# Side-chain recognition between a minibinder and an archaeal 4a-hydroxytetrahydrobiopterin dehydratase

Target, 4a-hydroxytetrahydrobiopterin dehydratase: MMILTFGADFLSWKVIDEHHLEKNFSFEDFITALDFVNKAGQVCEEQDHHAEFILSWGSVIVKTWSHDVNSITERDYRLAEGIDGVYSNGPQR

Starting minibinder, 64 residues: MSPEEQYELLVEFASNNGFYEPAPVPKSLEGFKLIIAVDSKVKGPAEIEVEDPNGERYRFRRKQ

In silico complex, binder last:
């Protein structure tokens, strides 16, 4: 069962093989995507939690899992919520 | 913005986060992907890699 965050996010995080949460975020260009990764990375540091970011032209795929158990925990859902917040508060033009 | 200009922005981003660009540098910048891992044990990015369209990875080198 997917637990939806009620922050009105655009897409839901997917549970992959009961191992990690994954979400694809879209951006206008590489600079905006890179800025998002920088800010999302700060959330990872604040929550003391791991994430992997895969950037390409206007797209960022974020993967998160808990390395101590090598699977998904509440920490991953909490991080996913924080990262969604970064995207929702993205740069104004 | 050309792929070359984007790569230069990536190099600057990496430098600000404590990384030197790869040696050797990627020969093709068309369609590259940037892979950044963040680990709670390290301040800032733990690893930065570029993957070319052929799947070859070029790892940025930590200054420290």
């Amino acid at each position: 069962m997917m637990i939806l965050t009620f922050g009105a996010d655009f897409l839901s995080w997917k549970v992959i093989d009961e191992h990690h949460l994954e979400k694809n975020f879209s951006f206008e260009d590489f600079i905006t995507a890179l800025d998002f990764v920088n800010k999302a990375g700060q959330v990872c540091e604040e929550q003391d939690h791991h994430a992997e970011f895969i950037l390409s032209w206007g797209s960022v795929i974020v993967k998160t899992w808990s390395h101590d158990v090598n699977s998904i925990t509440e920490r991953d859902y909490r991080l996913a919520e924080g990262i969604d917040g970064v995207y929702s508060n993205g740069p104004q033009r | 913005m050309s792929p070359e200009e984007q790569y230069e922005l990536l190099v600057e981003f990496a430098s600000n986060n404590g990384f030197y660009e790869p040696a050797p540098v990627p020969k093709s910048l068309e369609g590259f992907k940037l892979i950044i891992a963040v680990d709670s044990k390290v301040k800032g990015p733990a690893e930065i890699e570029v993957e070319d369209p052929n799947g070859e990875r070029y790892r940025f080198r930590r200054k420290q």

The site combined a target strand (Ala51 to Ser56), a helical surface running from Phe30 to Glu45, and the intervening loop of Asp48, His49 and His50. The binder's first strand paired with the target strand, with backbone hydrogen bonds from binder Leu34, Ile36 and Val38 to target Leu55, Phe53 and Ala51, respectively. Its first helix lay against target Phe30, Ile31, Leu34, Asn38 and Trp57.

All structures and binding effects described here were computed, not measured. Each variant was built on and compared with the reference, the best design up to that point.

## 1. Q6M

The Q6M variant's affinity for the target was estimated to be close to that of the starting design. Gln6, in the binder's first helix, rested against target Phe30 and Trp57, and methionine met the same rings. Trading an amide for a nonpolar chain of similar length brought no evident advantage, so Gln6 was retained.

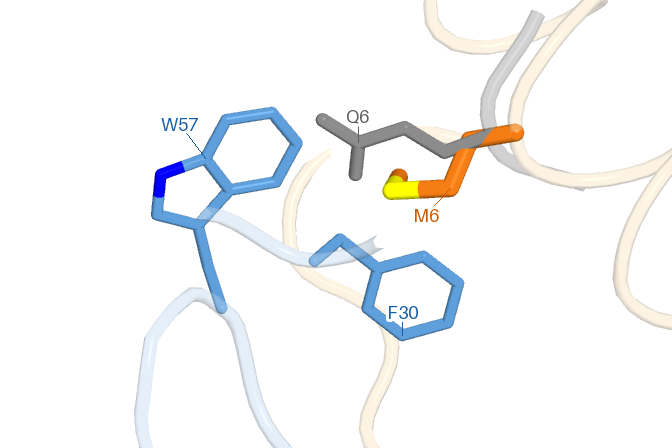
Q6M beside target Phe30 and Trp57, with the old side chain in gray, the new one in orange and target residues in blue. Dashes in these pictures mark polar contacts in a single prediction; the description keeps to bonds found in a majority of the models.

## 2. P3A+Q6M

When P3A+Q6M was modeled, the stability of the complex was essentially unaffected. Neither proline nor alanine at binder position 3, early in the helix, made a persistent contact with the target, and Met6 again lay against target Phe30 and Trp57. Neither substitution was kept.

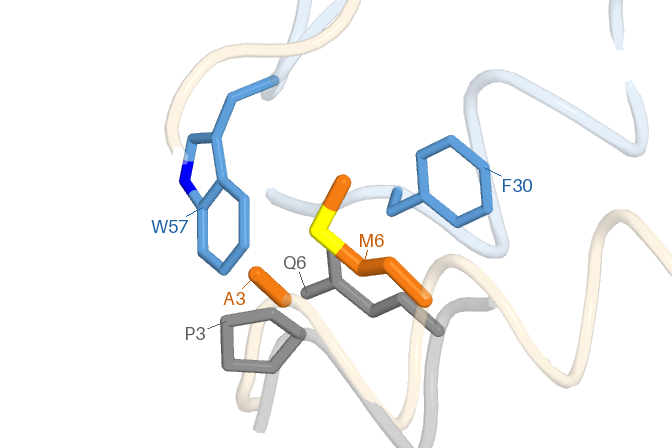
P3A+Q6M with target Phe30 and Trp57.

## 3. S40P

Predicted affinity improved after S40P. Ser40, in the loop after the binder's first strand, had touched target Asp48 and formed a hydrogen bond with it. Proline gave up that bond but fitted against target Asp48, His49 and His50. The backbone hydrogen bond from binder Val38 to target His50 also disappeared. Broader contact, perhaps helped by the rigidity of the proline ring, appeared to outweigh these losses, and the variant became the reference.

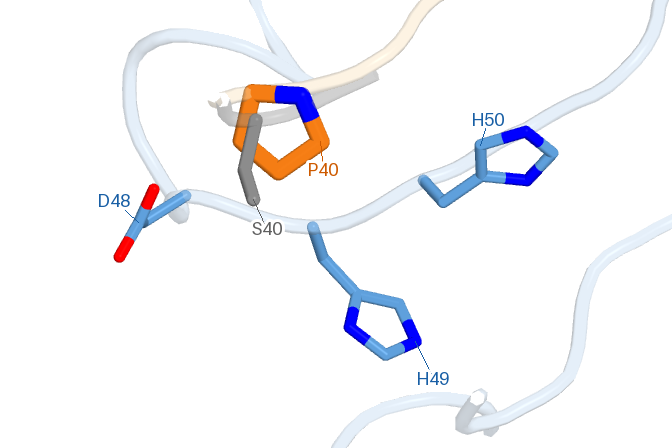
S40P with target Asp48, His49 and His50.

## 4. A37M

Our model estimated that A37M did not appreciably change binding. Ala37, on the binder strand, only grazed target Ala51 and Glu52, whereas methionine lay along Glu52. A nonpolar chain offers nothing to a carboxylate's charge, which may explain why the added contact counted for little. The reference kept Ala37.

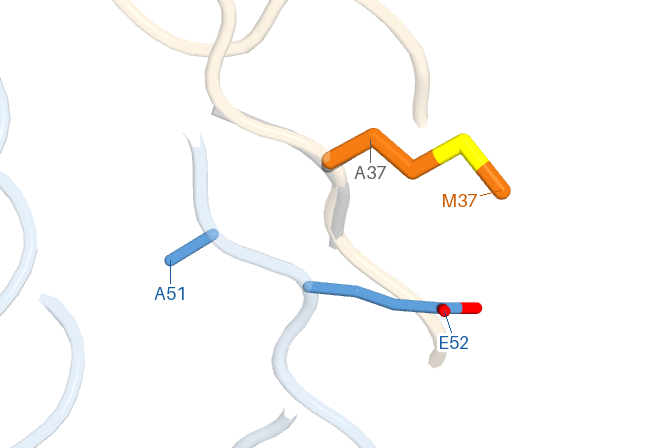
A37M with target Ala51 and Glu52.

## 5. V38L+P40S

The V38L+P40S variant's affinity was estimated to be lower than that of the reference. Leucine at binder position 38 preserved valine's contacts with target Cys44 and Phe53 and its backbone bond to Ala51. Serine, however, surrendered proline's fit against the target loop and only brushed Asp48. Target Glu45 gained a salt bridge to binder Lys43 but lost its hydrogen bond to the backbone of binder Gly44.

Removing proline was the likely cost, given variant 3, although V38L was not examined alone. Both substitutions were set aside.

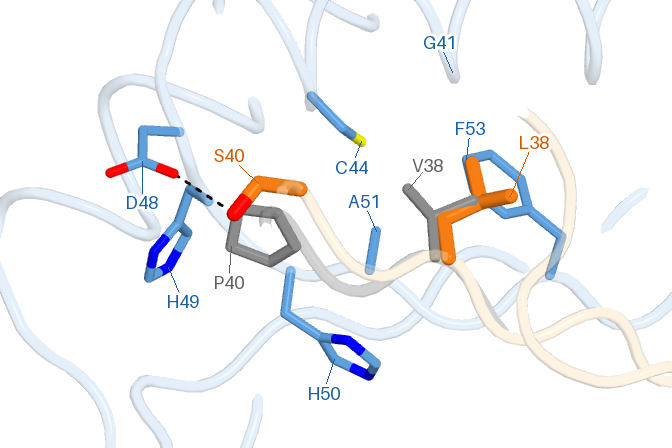
V38L+P40S with target Cys44, Asp48, His49, His50, Ala51 and Phe53.

## 6. I36W

When I36W was modeled, the complex was destabilized. Binder Ile36 had engaged target Phe53 through a backbone hydrogen bond. Tryptophan kept it and added contacts with target Val37 and Phe53, while binder Val38 regained its bond to target His50. These gains did not explain the decline, though the bulky indole may have been awkward to accommodate beside the paired strands. Ile36 stayed.

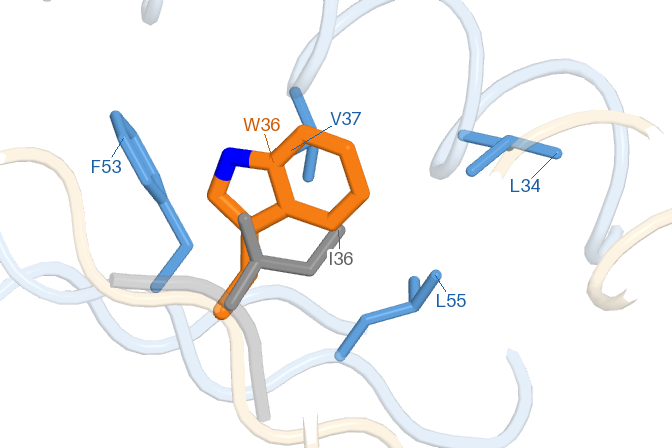
I36W with target Leu34, Val37, Phe53 and Leu55.

## 7. L34K+I36V

Predicted affinity was greatly reduced after L34K+I36V. In the reference, binder Leu34 lay against target Phe30 and Leu55, and both substituted positions took part in strand pairing. The variant could not be placed reliably on the target, so its contacts were unknown. A lysine charge in nonpolar surroundings was a plausible cause, but its effect could not be separated from the shortening of binder residue 36. The pair was rejected.

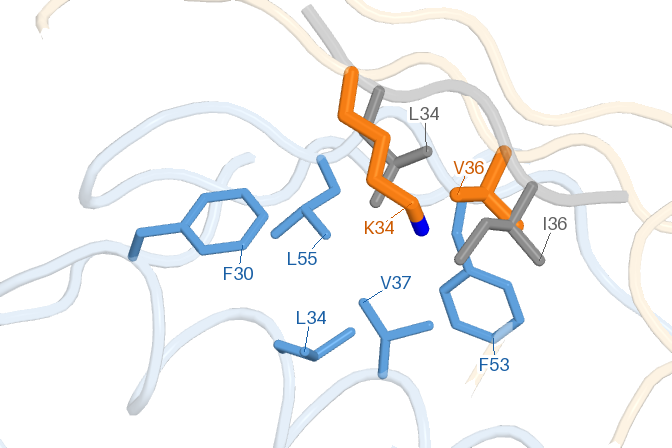
L34K+I36V with target Phe30, Leu34, Val37, Phe53 and Leu55.

## 8. P40I

Our model estimated that P40I diminished binding. Isoleucine in the binder loop still met target Asp48 and His49 but lacked proline's contact with His50, and the return of the bond from binder Val38 to that histidine did not compensate. Nonpolar bulk alone thus seemed a poor substitute for proline's shape or backbone restraint. Pro40 was retained.

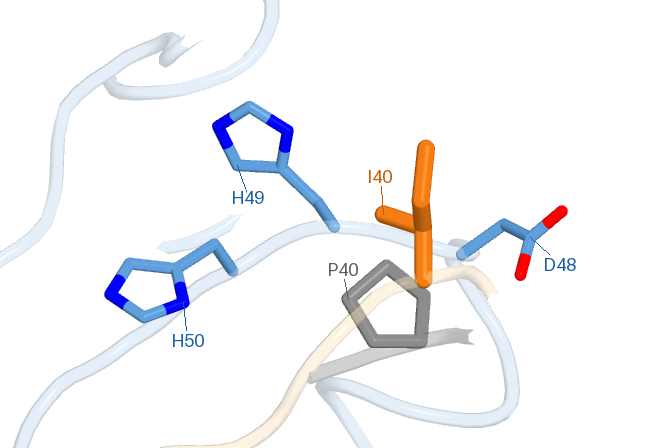
P40I with target Asp48, His49 and His50.

## 9. F13Y

The F13Y variant's affinity was estimated to be about that of the reference. Phe13, on the binder helix, sat against target Leu34 and Asn38. Tyrosine held only the leucine contact, while binder Ile36 gained one with target Leu55. The added hydroxyl appeared tolerable with the aromatic ring preserved, but the substitution was not adopted.

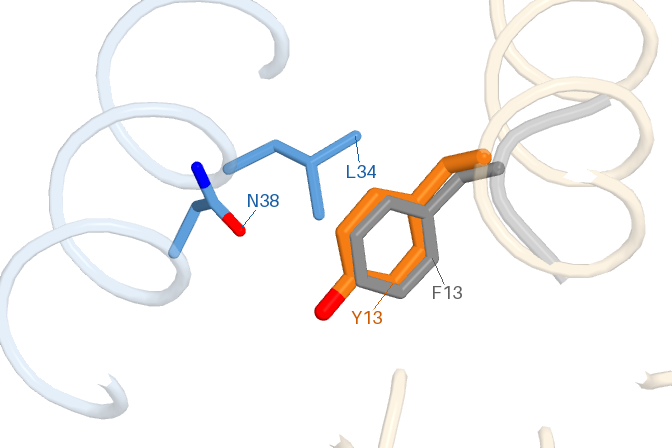
F13Y with target Leu34 and Asn38.

## 10. A37R+V38M

When A37R+V38M was modeled, the complex was strongly stabilized. Neighboring side chains on a strand point to opposite faces, and these addressed different parts of the site. Where alanine had scarcely reached the target, binder Arg37 lay along target Glu52 and formed a salt bridge with it. Binder Met38 kept valine's contacts with target Cys44 and Phe53 and the backbone bond to Ala51, and extended to Gly41 and Glu45 on the target helix. Binder Ile36 also settled against target Phe53.

Charge pairing and the longer reach of a flexible nonpolar chain could both have contributed, and this variant did not separate them. It became the reference, carrying Pro40 forward.

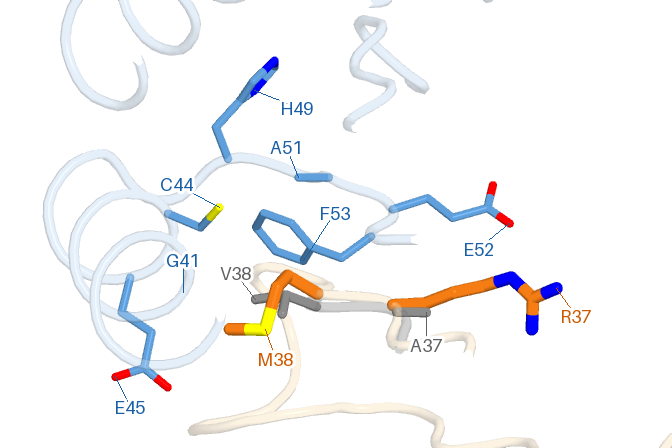
A37R+V38M with target Gly41, Cys44, Glu45, Ala51, Glu52 and Phe53.

## 11. F13S

Predicted affinity fell sharply after F13S. Serine made no lasting contact where phenylalanine had covered target Leu34 and Asn38. Losses spread further, as binder Leu9, Phe32 and Ile36 lost their packing against target Ile31, Phe30 and Phe53, respectively. The ring of Phe13 therefore seemed to help seat the surrounding interface, and it was retained.

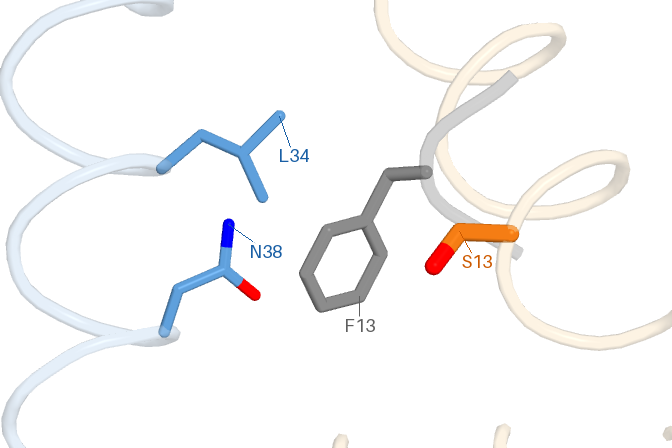
F13S with target Leu34 and Asn38.

## 12. I36R

Our model estimated that I36R severely diminished binding. Binder Ile36 had both touched target Phe53 and bonded to its backbone, but with arginine no dependable arrangement of the complex emerged. Together with the tryptophan result, this suggested a position with limited room, where burying a charge could add a further penalty. The reference stood.

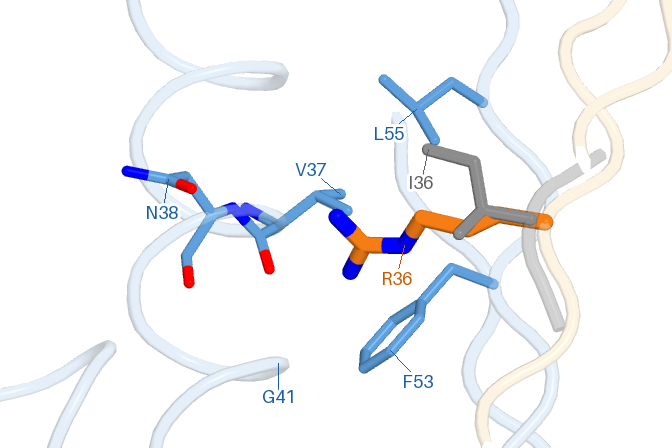
I36R, laid onto the earlier design's pose, with target Val37, Asn38, Gly41, Phe53 and Leu55.

## 13. Q6M+G44T

The Q6M+G44T variant's affinity was estimated to be far lower than that of the reference. Binder Met6 touched target Phe30 and Trp57, whereas Gln6 in this reference touched only Phe30. In the binder loop, threonine lost the backbone hydrogen bond that Gly44 had made to target Glu45 and found no stable replacement. Binder Met38 also left Glu45 and binder Phe32 left target Phe30, although binder Lys33 reached target Ile54.

Because Q6M had been neutral in the starting design, suspicion fell on G44T, which was not examined alone. Glycine may have allowed a loop conformation that branched threonine disfavored. Neither substitution was kept.

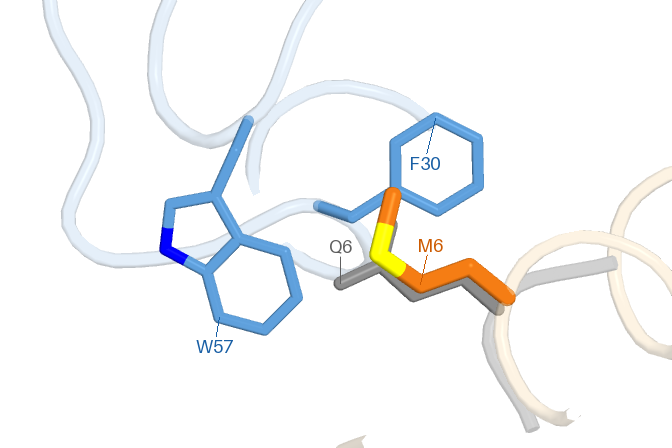
The Q6M substitution with target Phe30 and Trp57.

## 14. P40A

When P40A was modeled, the complex was markedly destabilized. Alanine kept the contact with target Asp48 but not those with His49 and His50. Binder Met38 lost target Glu45, and the packing of binder Ile36 shifted from target Phe53 to Leu55. Proline may thus have helped position the preceding strand as well as covering the target loop. It stayed in the reference.

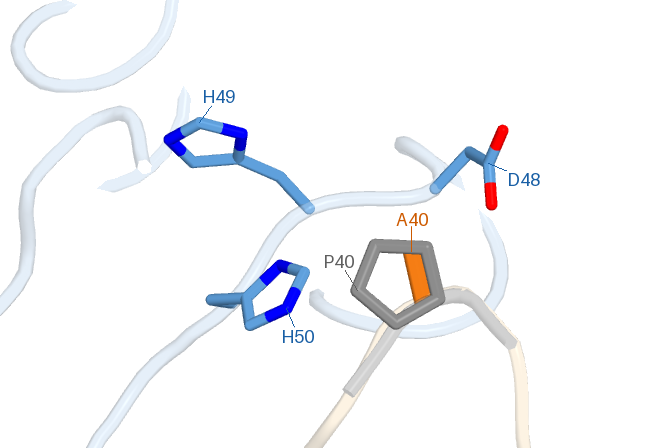
P40A with target Asp48, His49 and His50.

## 15. R37L

Predicted affinity was reduced after R37L. Leucine only skimmed target Ala51, losing both the packing and the salt bridge that arginine had made with target Glu52. A new hydrogen bond from binder Asp39 to target His50 did not make up the difference. Read alongside the neutral A37M, this pointed to charge as the useful property at binder position 37. Arg37 was retained.

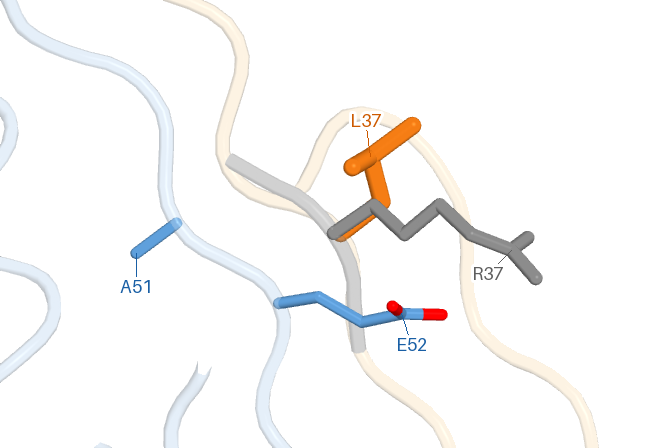
R37L with target Ala51 and Glu52.

## 16. L34F

Our model estimated that L34F left binding much as it was. Binder residue 34 kept its backbone bond to target Leu55, but its side-chain contact moved from that leucine to target Phe30, which binder Phe32 no longer touched. Binder Pro3, Lys33 and Ile36 gained contacts with target Trp57, Ile54 and Leu55, respectively. The packing seemed to be redistributed without net benefit, and the binder kept its leucine.

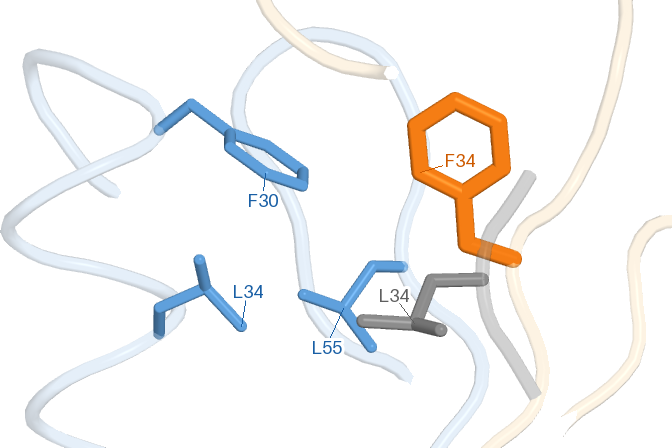
Binder substitution L34F with target Phe30, Leu34 and Leu55.

## 17. F13Y+K33E

The F13Y+K33E variant's affinity was estimated to be much lower than that of the reference. Binder Tyr13 preserved the contacts with target Leu34 and Asn38. Glutamate at binder strand position 33, like lysine, made only glancing contact with target Ile54, Leu55 and Ser56, and binder Ile36 gained a contact with Leu55.

These contacts did not account for the loss. The earlier neutrality of F13Y suggested that the charge reversal was responsible, but K33E was not isolated. The pair was discarded.

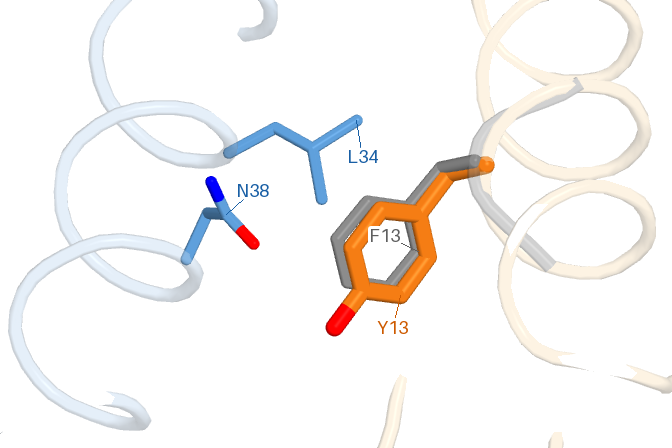
The F13Y substitution with target Leu34 and Asn38.

## 18. L10A

When L10A was modeled, the complex was stabilized. Leu10, in the binder helix, had made no sustained contact with the target, and alanine only lightly touched target Phe30. Elsewhere, binder Lys33 came against target Ile54. These small changes did not clearly explain the gain, though a shorter side chain may have let the helix settle more comfortably. The variant became the reference.

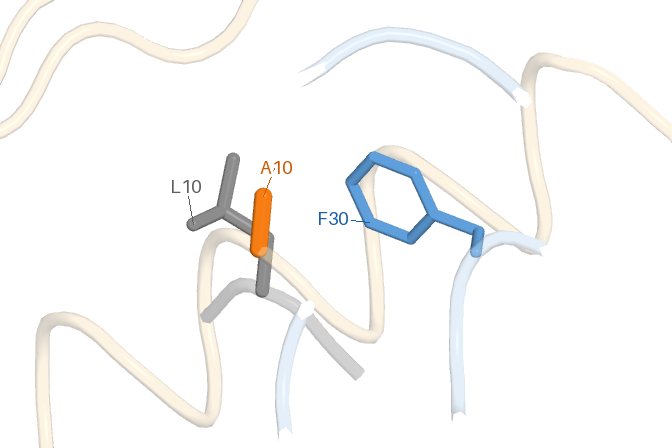
L10A with target Phe30.

## 19. F13N

Predicted affinity dropped steeply after F13N. Binder Phe13 had rested on target Leu34 and Asn38, whereas the asparagine variant gave no trustworthy bound structure. As with serine, a small polar side chain apparently could not replace the broad face of an aromatic ring. Phe13 was retained.

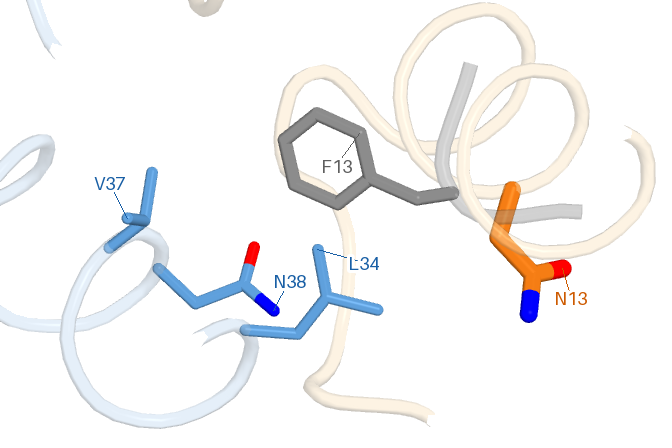
F13N, laid onto the earlier design's pose, with target Leu34, Val37 and Asn38.

## The resulting design and the preferences of the site

The best design overall was variant 18, which differed from the start by L10A+A37R+V38M+S40P. It was predicted to bind far better than the starting design, and its interface was modeled with confidence.

Final sequence: MSPEEQYELAVEFASNNGFYEPAPVPKSLEGFKLIIRMDPKVKGPAEIEVEDPNGERYRFRRKQ

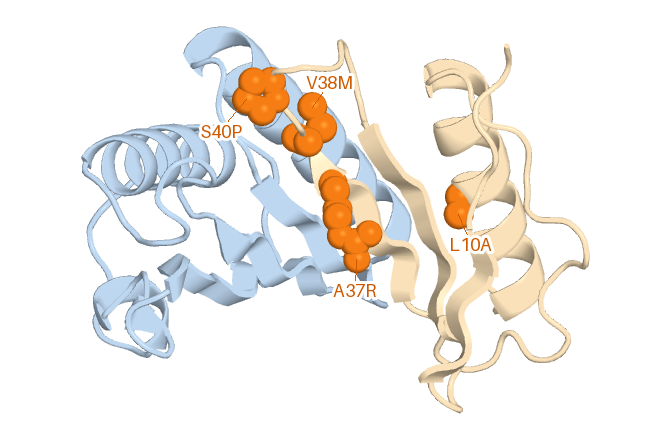
The whole final complex, with the target in pale blue, the binder in pale orange and the side chains that differ from the start as orange spheres.

The predictions favored a binder strand paired through positions 34, 36 and 38 with target Leu55, Phe53 and Ala51. Along it, they favored a nonpolar leucine or phenylalanine at 34, isoleucine at 36, and arginine at 37 opposite target Glu52. Methionine at 38 reached the target helix, although it was introduced only together with that arginine. In the following loop, proline at 40 suited target Asp48, His49 and His50 better than serine, isoleucine or alanine. On the binder helix, the preference was for an aromatic ring at 13, against target Leu34, and for alanine over leucine at 10.

The predictions disfavored small polar residues at binder position 13, tryptophan or arginine at 36, and giving up the salt bridge at 37. Lysine at 34, glutamate at 33 and threonine in place of Gly44 also looked best avoided, with less certainty because each appeared only in a double substitution.